# Side-chain changes in a minibinder against an importin N-terminal domain

A binder for this site had to cover exposed hydrophobic side chains on a helical surface while accommodating the charged groups among them, which are costly to remove from water. The target was an importin N-terminal domain-containing protein from flowering plants (Mesangiospermae), and the binder was a 76-residue minibinder that faced it with helices 1 and 4. All structures and binding effects were computed rather than measured, and they may be mistaken.

Target sequence: MALSESDLPAIYSFLTNSLSGDENVRKPAEEALAQCESRPGFCSCLMEIIGAKHLANQVDVRLMASLYFKNSINRYWRKRRDSS

Starting binder sequence: GLSEHEMLKIFFKLILQVLPMPEERLKKILADPDISEEELVAITKERAAKVKAEAAASGDKTSVTAVERFERIIYS

Predicted starting complex, target first:
């Protein structure tokens, strides 16, 4: 099922919680983000968060979104390597 | 498609837009099509260290955590 703009609040929450020092908050968020990585639209959602002017002072969330964006790109390019 | 080298340069330019820095310096970096990956990495490490120090001083723990995760990716 594709991710869209309506999923942005949840993805933002997952990114925020992934920075928590509380394992009970952090690990479920990391798992949720891992499940999002395979879904269409995830990179678009990440780009929205990275570029959101209302989040400009939230380096933590925007940097985490950038890191997940890099992971998605790396995975995409590796899959293309094995195409005939 | 873009090469992995070209994508890494785009990624580092994106990261530098997230990390606070003087606007005039940022504009020069973004406008330079010939800037090397090595130079982008060096600038990024400098800014990440400074942002982490400022976040720690202000008690912004989640920014410290985010920068530390980023540093592990860049440094290794």
């Amino acid at each position: 099922m594709a991710l869209s703009e309506s999923d942005l609040p949840a993805i933002y929450s997952f990114l925020t919680n992934s920075l928590s020092g509380d394992e009970n908050v952090r690990k479920p968020a990391e798992e949720a983000l891992a499940q999002c990585e395979s879904r269409p639209g995830f990179c678009s959602c990440l780009m929205e968060i990275i570029g959101a002017k209302h989040l400009a002072n939230q380096v933590d969330v925007r940097l985490m979104a950038s890191l997940y964006f890099k992971n998605s790109i790396n995975r995409y390019w590796r899959k293309r390597r094995d195409s005939s | 498609g873009l090469s992995e080298h070209e994508m890494l340069k785009i990624f580092f330019k994106l990261i530098l837009q997230v990390l606070p820095m003087p606007e005039e310096r940022l504009k020069k970096i973004l406008a330079d099509p010939d800037i090397s990956e090595e130079e982008l990495v060096a600038i990024t490490k400098e800014r990440a260290a400074k942002v982490k120090a400022e976040a720690a001083a202000s008690g912004d723990k989640t920014s410290v955590t985010a920068v530390e995760r980023f540093e592990r990716i860049i440094y290794s």

Each design was made from the best one so far, the incumbent, and compared with it. Residues belong to the binder unless identified as the target's.

## Helices 1 and 4 around target L19 and L63

T65A shortened a helix 4 threonine that rested against target L19. The variant was predicted to associate less readily than the incumbent. It could not be placed reliably on the target, so the loss of packing against that leucine was only a possible cause.

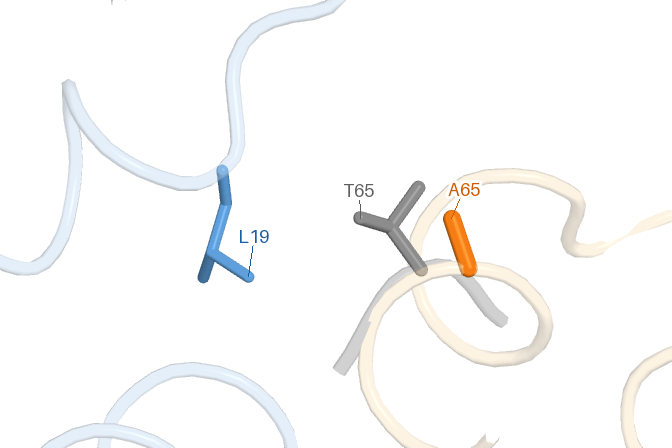
T65A beside target L19, with the old side chain in gray, the new one in orange and the target in blue. Throughout, dashed lines are the polar contacts of just the one model drawn; the discussion ignores those that don't recur across predictions.

I15L+F70R changed I15 in helix 1, which touched target L63, and F70 in helix 4, which touched target L63 and L67. In predicted binding, the pair was inferior to the incumbent. No dependable bound structure emerged. Putting a charge against these leucines may have been costly, but the effects of the two changes could not be separated.

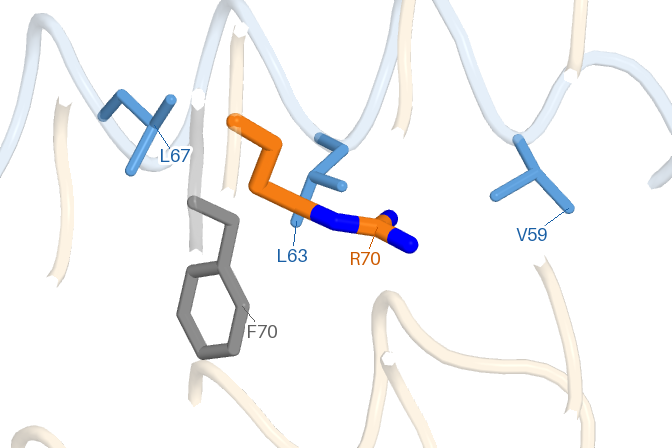
F70R near target V59, L63 and L67, with the variant laid onto the earlier design's pose.

V18I enlarged a helix 1 valine lying against target V59, R62 and L63. Computed affinity was neither clearly raised nor lowered, and the incumbent stayed. I18 reached target I50 and kept target V59 and R62 but left target L63, which suggested a roughly even exchange of nonpolar contact.

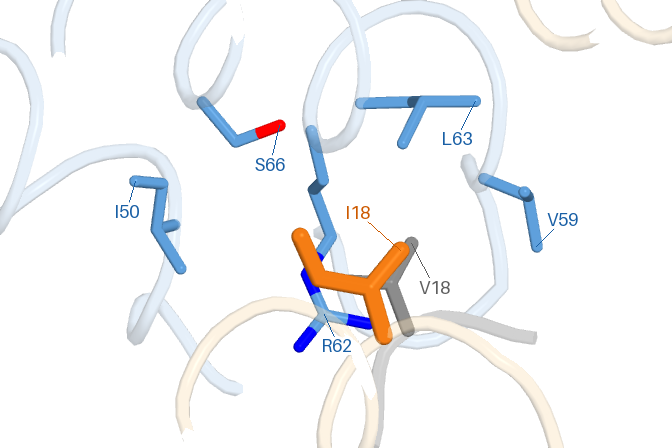
V18I among target I50, V59, R62, L63 and S66.

R69N replaced a helix 4 arginine that formed a salt bridge with target E30, hydrogen-bonded to the backbone of target S18 and lay against target M64, near the like charge of target R26. The design was expected to bind worse than the incumbent. Its position on the target was uncertain, but the short, neutral asparagine probably could not reproduce the arginine's polar interactions.

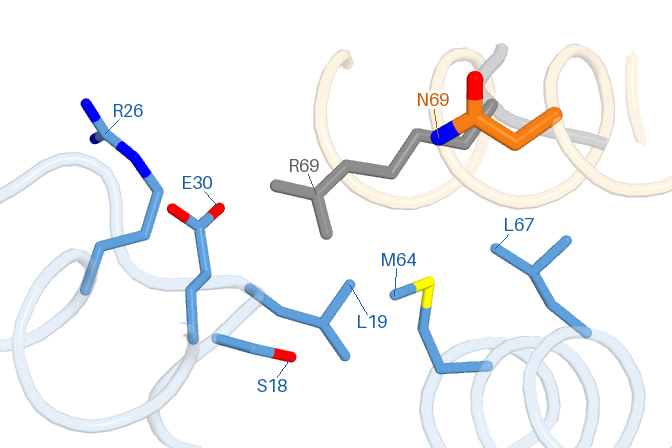
R69N with target S18, L19, R26, E30, M64 and L67.

T62S removed a methyl group from a helix 4 threonine that touched target L19 and D60 and hydrogen-bonded to the latter. Modelled binding was about on par with that of the incumbent, which was retained. S62 kept its packing and hydrogen bond with target D60 but lost target L19, implying that the methyl contributed little.

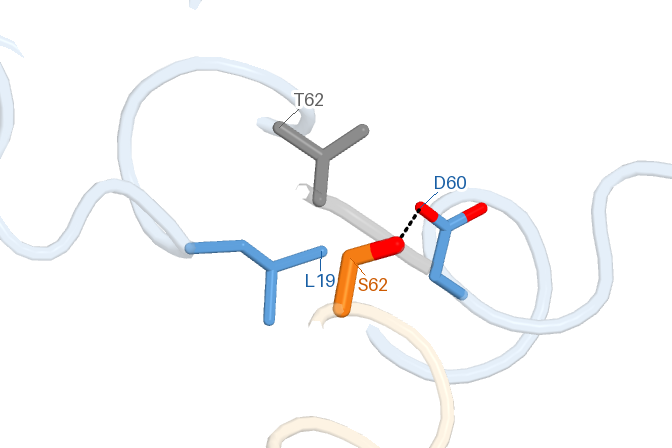
T62S beside target L19 and D60.

## The surface around target K70

I74A trimmed an isoleucine in the loop after helix 4 that had no consistent contact with the target. The variant was predicted to associate far more readily and became the incumbent. The backbone of A74 hydrogen-bonded to target K70. Elsewhere, L8 met target K70, F11 met target I73 and binder L19 met target L63, while M7, V18 and F70 lost target W77, V59 and L67, respectively. The smaller side chain may have let the binder's tail and helices settle differently against the target.

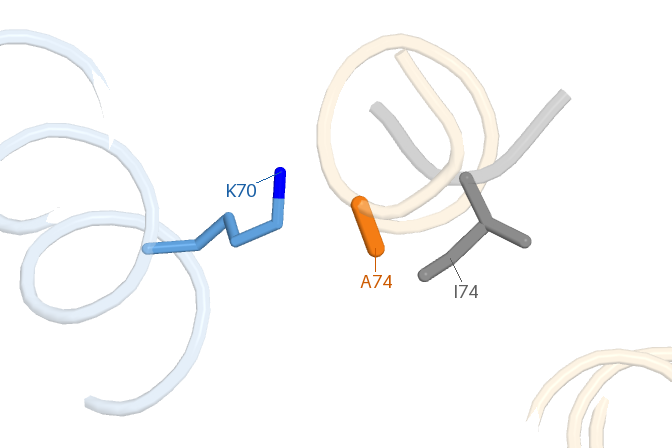
I74A beside target K70, with the old binder laid onto the new pose.

F11W enlarged the helix 1 ring that sat among target S66, F69, K70 and I73. As a binder, this design was computed to be inferior to the incumbent. W11 hydrogen-bonded to the backbone of target S66 and touched target L67 and K70, but left target F69 and I73. M7 and L14 gained packing, whereas L8 and binder L19 lost theirs and A74 lost its hydrogen bond. In this background, the bulkier ring apparently shifted the interface unfavorably.

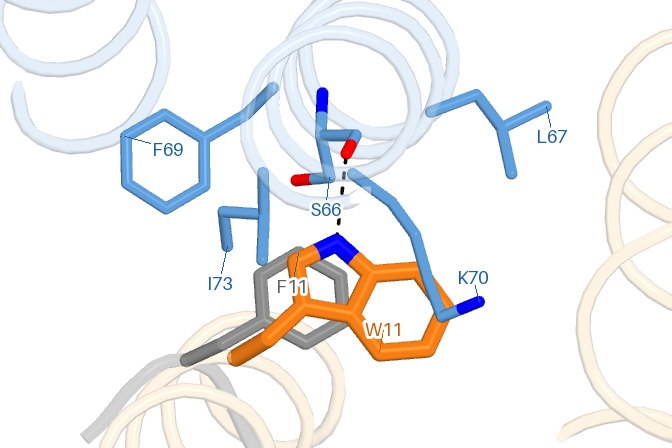
F11W among target S66, L67, F69, K70 and I73.

## Helix 1 and the adjoining loop

Q17E put a negative charge at a helix 1 position that only grazed target R62. Relative to the incumbent, predicted affinity was lowered. E17 remained just as marginally in contact with that arginine and formed no salt bridge, so the contacts did not explain the result.

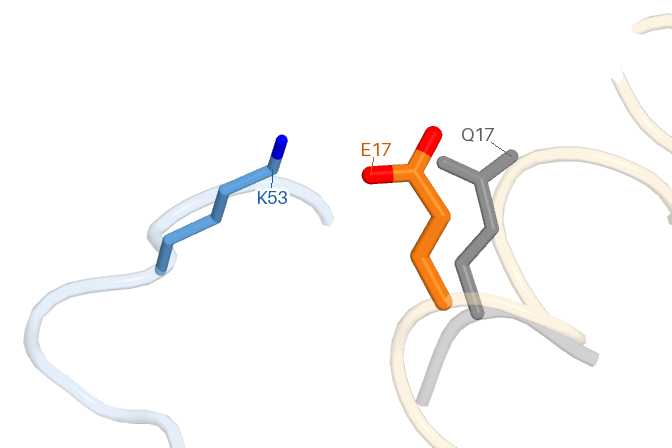
Q17E shown with target K53.

F11D+T65M replaced both the ring lying against target S66, F69, K70 and I73 and the helix 4 threonine on target L19. The design was expected to bind far worse than the incumbent. D11 formed a salt bridge with target K70 and kept target F69, but lost target S66 and I73, and the A74 hydrogen bond disappeared. M65 still touched target L19. Lost aromatic packing was a plausible cause, although this design did not isolate it.

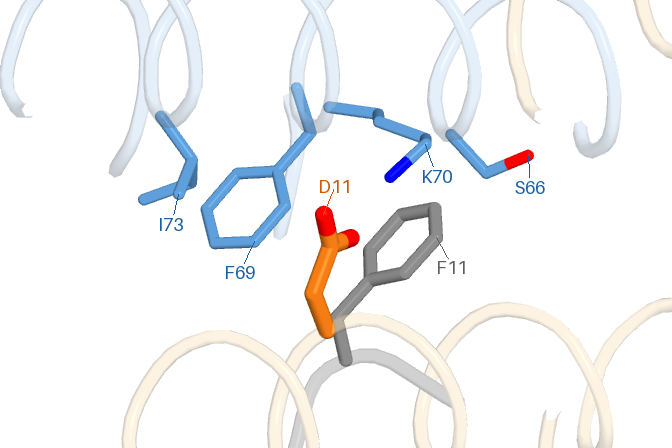
F11D among target S66, F69, K70 and I73.

L19F introduced a ring in the loop after helix 1, where the leucine leaned on target L63. Modelled binding was worse than that of the incumbent. F19 still met target L63, but helix 1 contacts shifted: M7, L8 and L14 found new partners, while F11 lost target I73 and I15 lost target S66. The ring may have nudged the helix into a poorer fit.

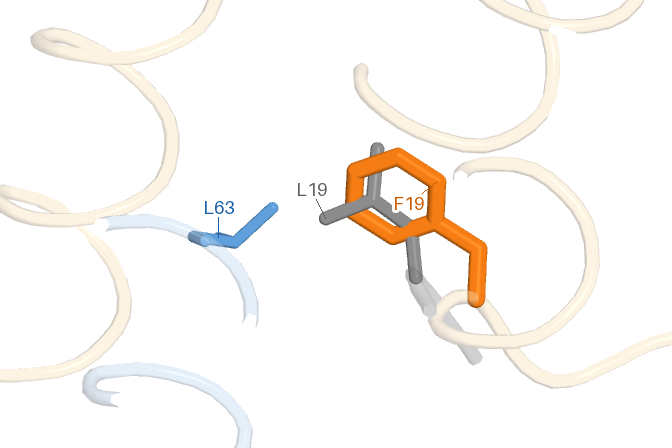
L19F beside target L63.

## Helix 4 along target M64 and L67

R69L replaced the arginine that, in this incumbent, hydrogen-bonded to the backbone of target S18 and touched target M64, close to target R26. The variant was predicted to associate far less readily than the incumbent. L69 kept only target M64, while T62 and T65 lost target L19 and M7 lost target I73. Together with R69N, this suggested that the position needed both length and a polar tip, which outweighed any repulsion from target R26.

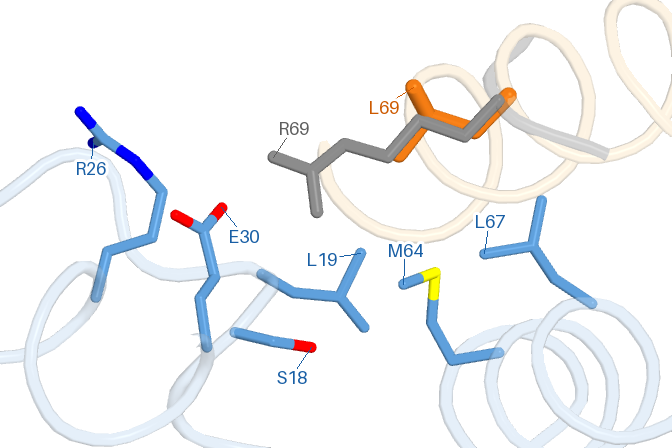
R69L with target S18, L19, R26, E30, M64 and L67.

L14M+I73E changed a helix 1 leucine that brushed target I50 and a helix 4 isoleucine resting on target L67. In predicted binding the pair was superior, and both changes joined I74A in the incumbent. M14 lay against target I50 and F69, and E73 still touched target L67. M7 regained target W77, although L8 and F11 lost some packing. The flexible methionine may have fitted its hydrophobic patch better, and glutamate may have suited the vicinity of target K70, but neither change was tested alone.

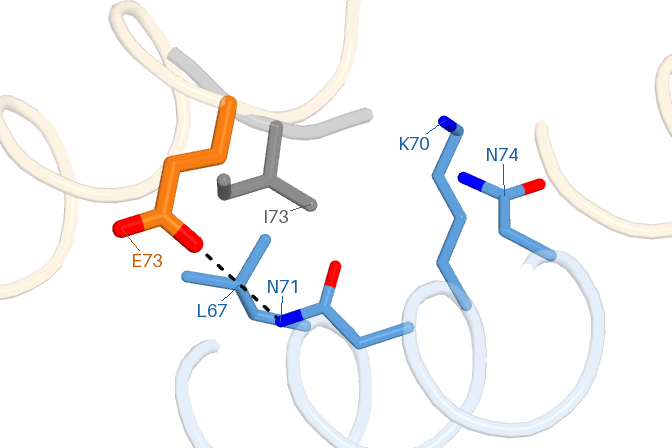
I73E with target L67, K70, N71 and N74.

## Helix 1 along target S66

I15V shortened a helix 1 residue that made only glancing contact with target L63 and S66. Computed affinity was raised relative to the incumbent, and the change was carried forward. V15 touched the same residues just as lightly, so its own contacts offered no explanation. L8 regained target K70 and F11 regained target I73, while M7 lost target W77, perhaps because the smaller side chain let the helix reseat.

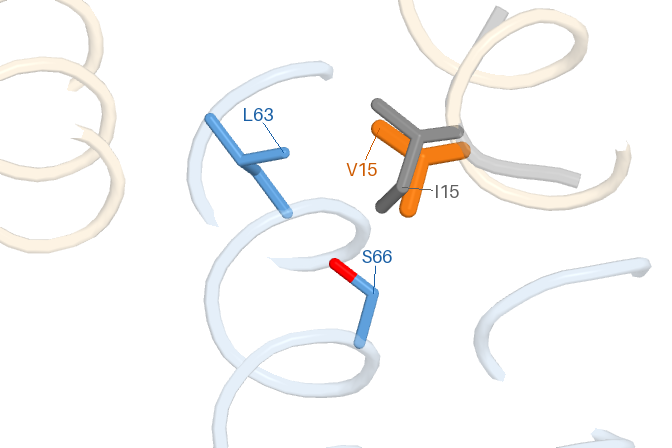
I15V beside target L63 and S66.

F11R put a long, positive side chain in place of the ring that contacted target S66, F69, K70 and I73. The design was expected to bind far worse than the incumbent. R11 kept target K70 and I73 and hydrogen-bonded to target N74, but lost target S66 and F69. Target K70 also lost L8 and a hydrogen bond to the backbone of binder S76, and P20 left target V59. The new hydrogen bond probably could not repay the lost ring packing and the placement of a positive charge beside a lysine.

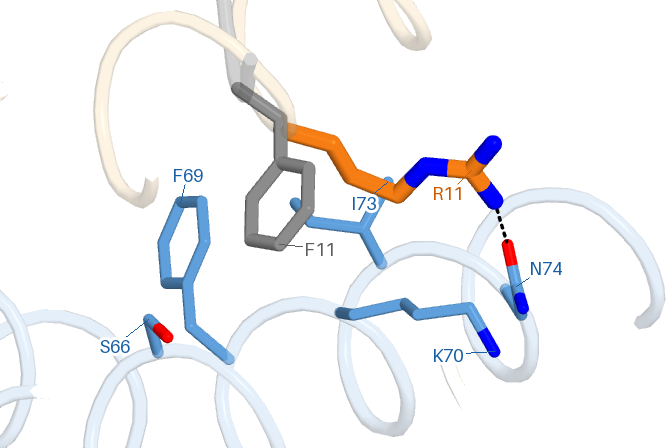
F11R among target S66, F69, K70, I73 and N74.

F11D, now made alone, exchanged the same ring between target S66, F69, K70 and I73 for a short acid. Modelled binding was far worse than that of the incumbent. D11 touched only target K70, without a salt bridge. F12, F70 and A74 gained packing, but L8 and S76 lost target K70. Since both charges fared badly, the position appeared to need a broad nonpolar surface, and F11D may have sufficed to explain the earlier F11D+T65M result.

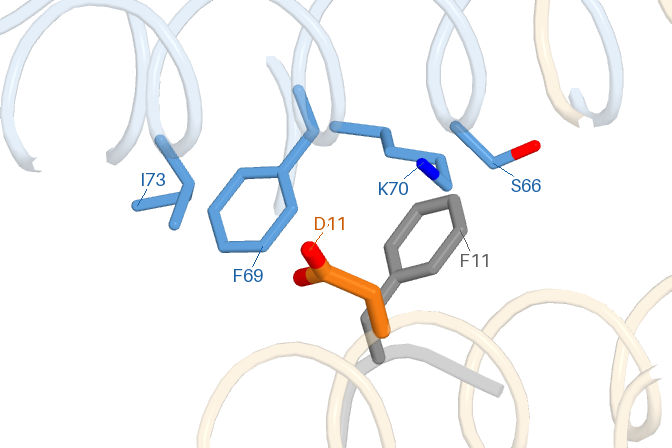
F11D with target S66, F69, K70 and I73.

F11W+V18I enlarged both that ring and the valine that now lay against target R62 and L63. The variant was predicted to associate about as readily as the incumbent and was not adopted. W11 kept all the phenylalanine's partners and hydrogen-bonded to the backbone of target S66, while I18 added target I50 and V59. F70 gained target L67, but L8 and S76 lost target K70, so gains and losses may have cancelled. Either V18I or the changes adopted since the earlier F11W design could have made tryptophan tolerable here.

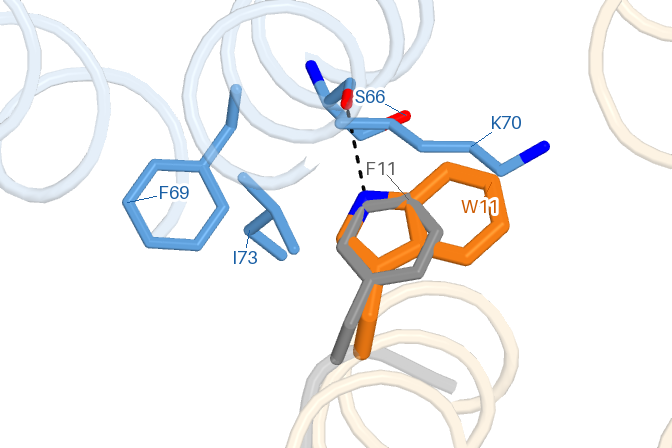
F11W with target S66, F69, K70 and I73.

## The whole interface

The best design overall carried L14M+I15V+I73E+I74A. It was predicted to bind far better than the starting binder, and its interface was modelled with confidence.

Final binder sequence: GLSEHEMLKIFFKMVLQVLPMPEERLKKILADPDISEEELVAITKERAAKVKAEAAASGDKTSVTAVERFEREAYS

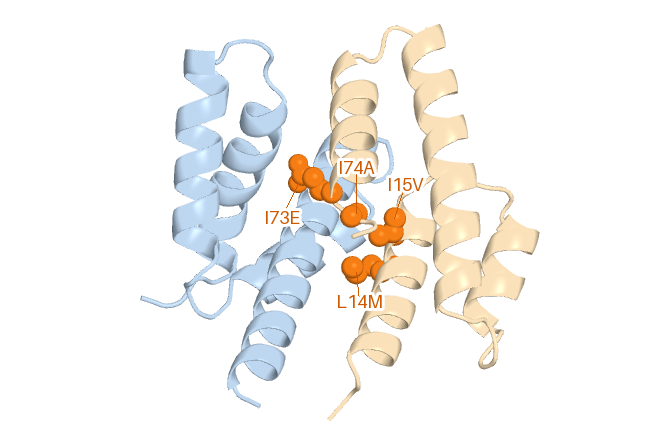
The final complex, with the target in pale blue, the binder in pale orange and the side chains changed by L14M+I15V+I73E+I74A as orange spheres.

The predictions favored a nonpolar center with polar anchors at its edges. On helix 1, this meant phenylalanine at position 11 against target S66, F69, K70 and I73, with M14 on target M47, I50 and F69. Binder V18, L19, A66, V67 and F70 surrounded target L63. At the edges, R69 paired with target E30 and lay on target M64, E4 paired with target R81, T65 covered target L19, and the backbones of A74 and S76 hydrogen-bonded to target K70.

Smaller side chains were preferred at two positions with little direct contact, alanine at 74 and valine at 15, while M14 and E73 were supported only as a pair. Position 62 accepted either threonine or serine opposite target D60, and position 18 either valine or isoleucine. The predictions weighed most heavily against a charge at position 11 and leucine at 69, and also disfavored R69N, T65A, Q17E, L19F and I15L+F70R. Tryptophan at position 11 offered no predicted gain, even with its added hydrogen bond.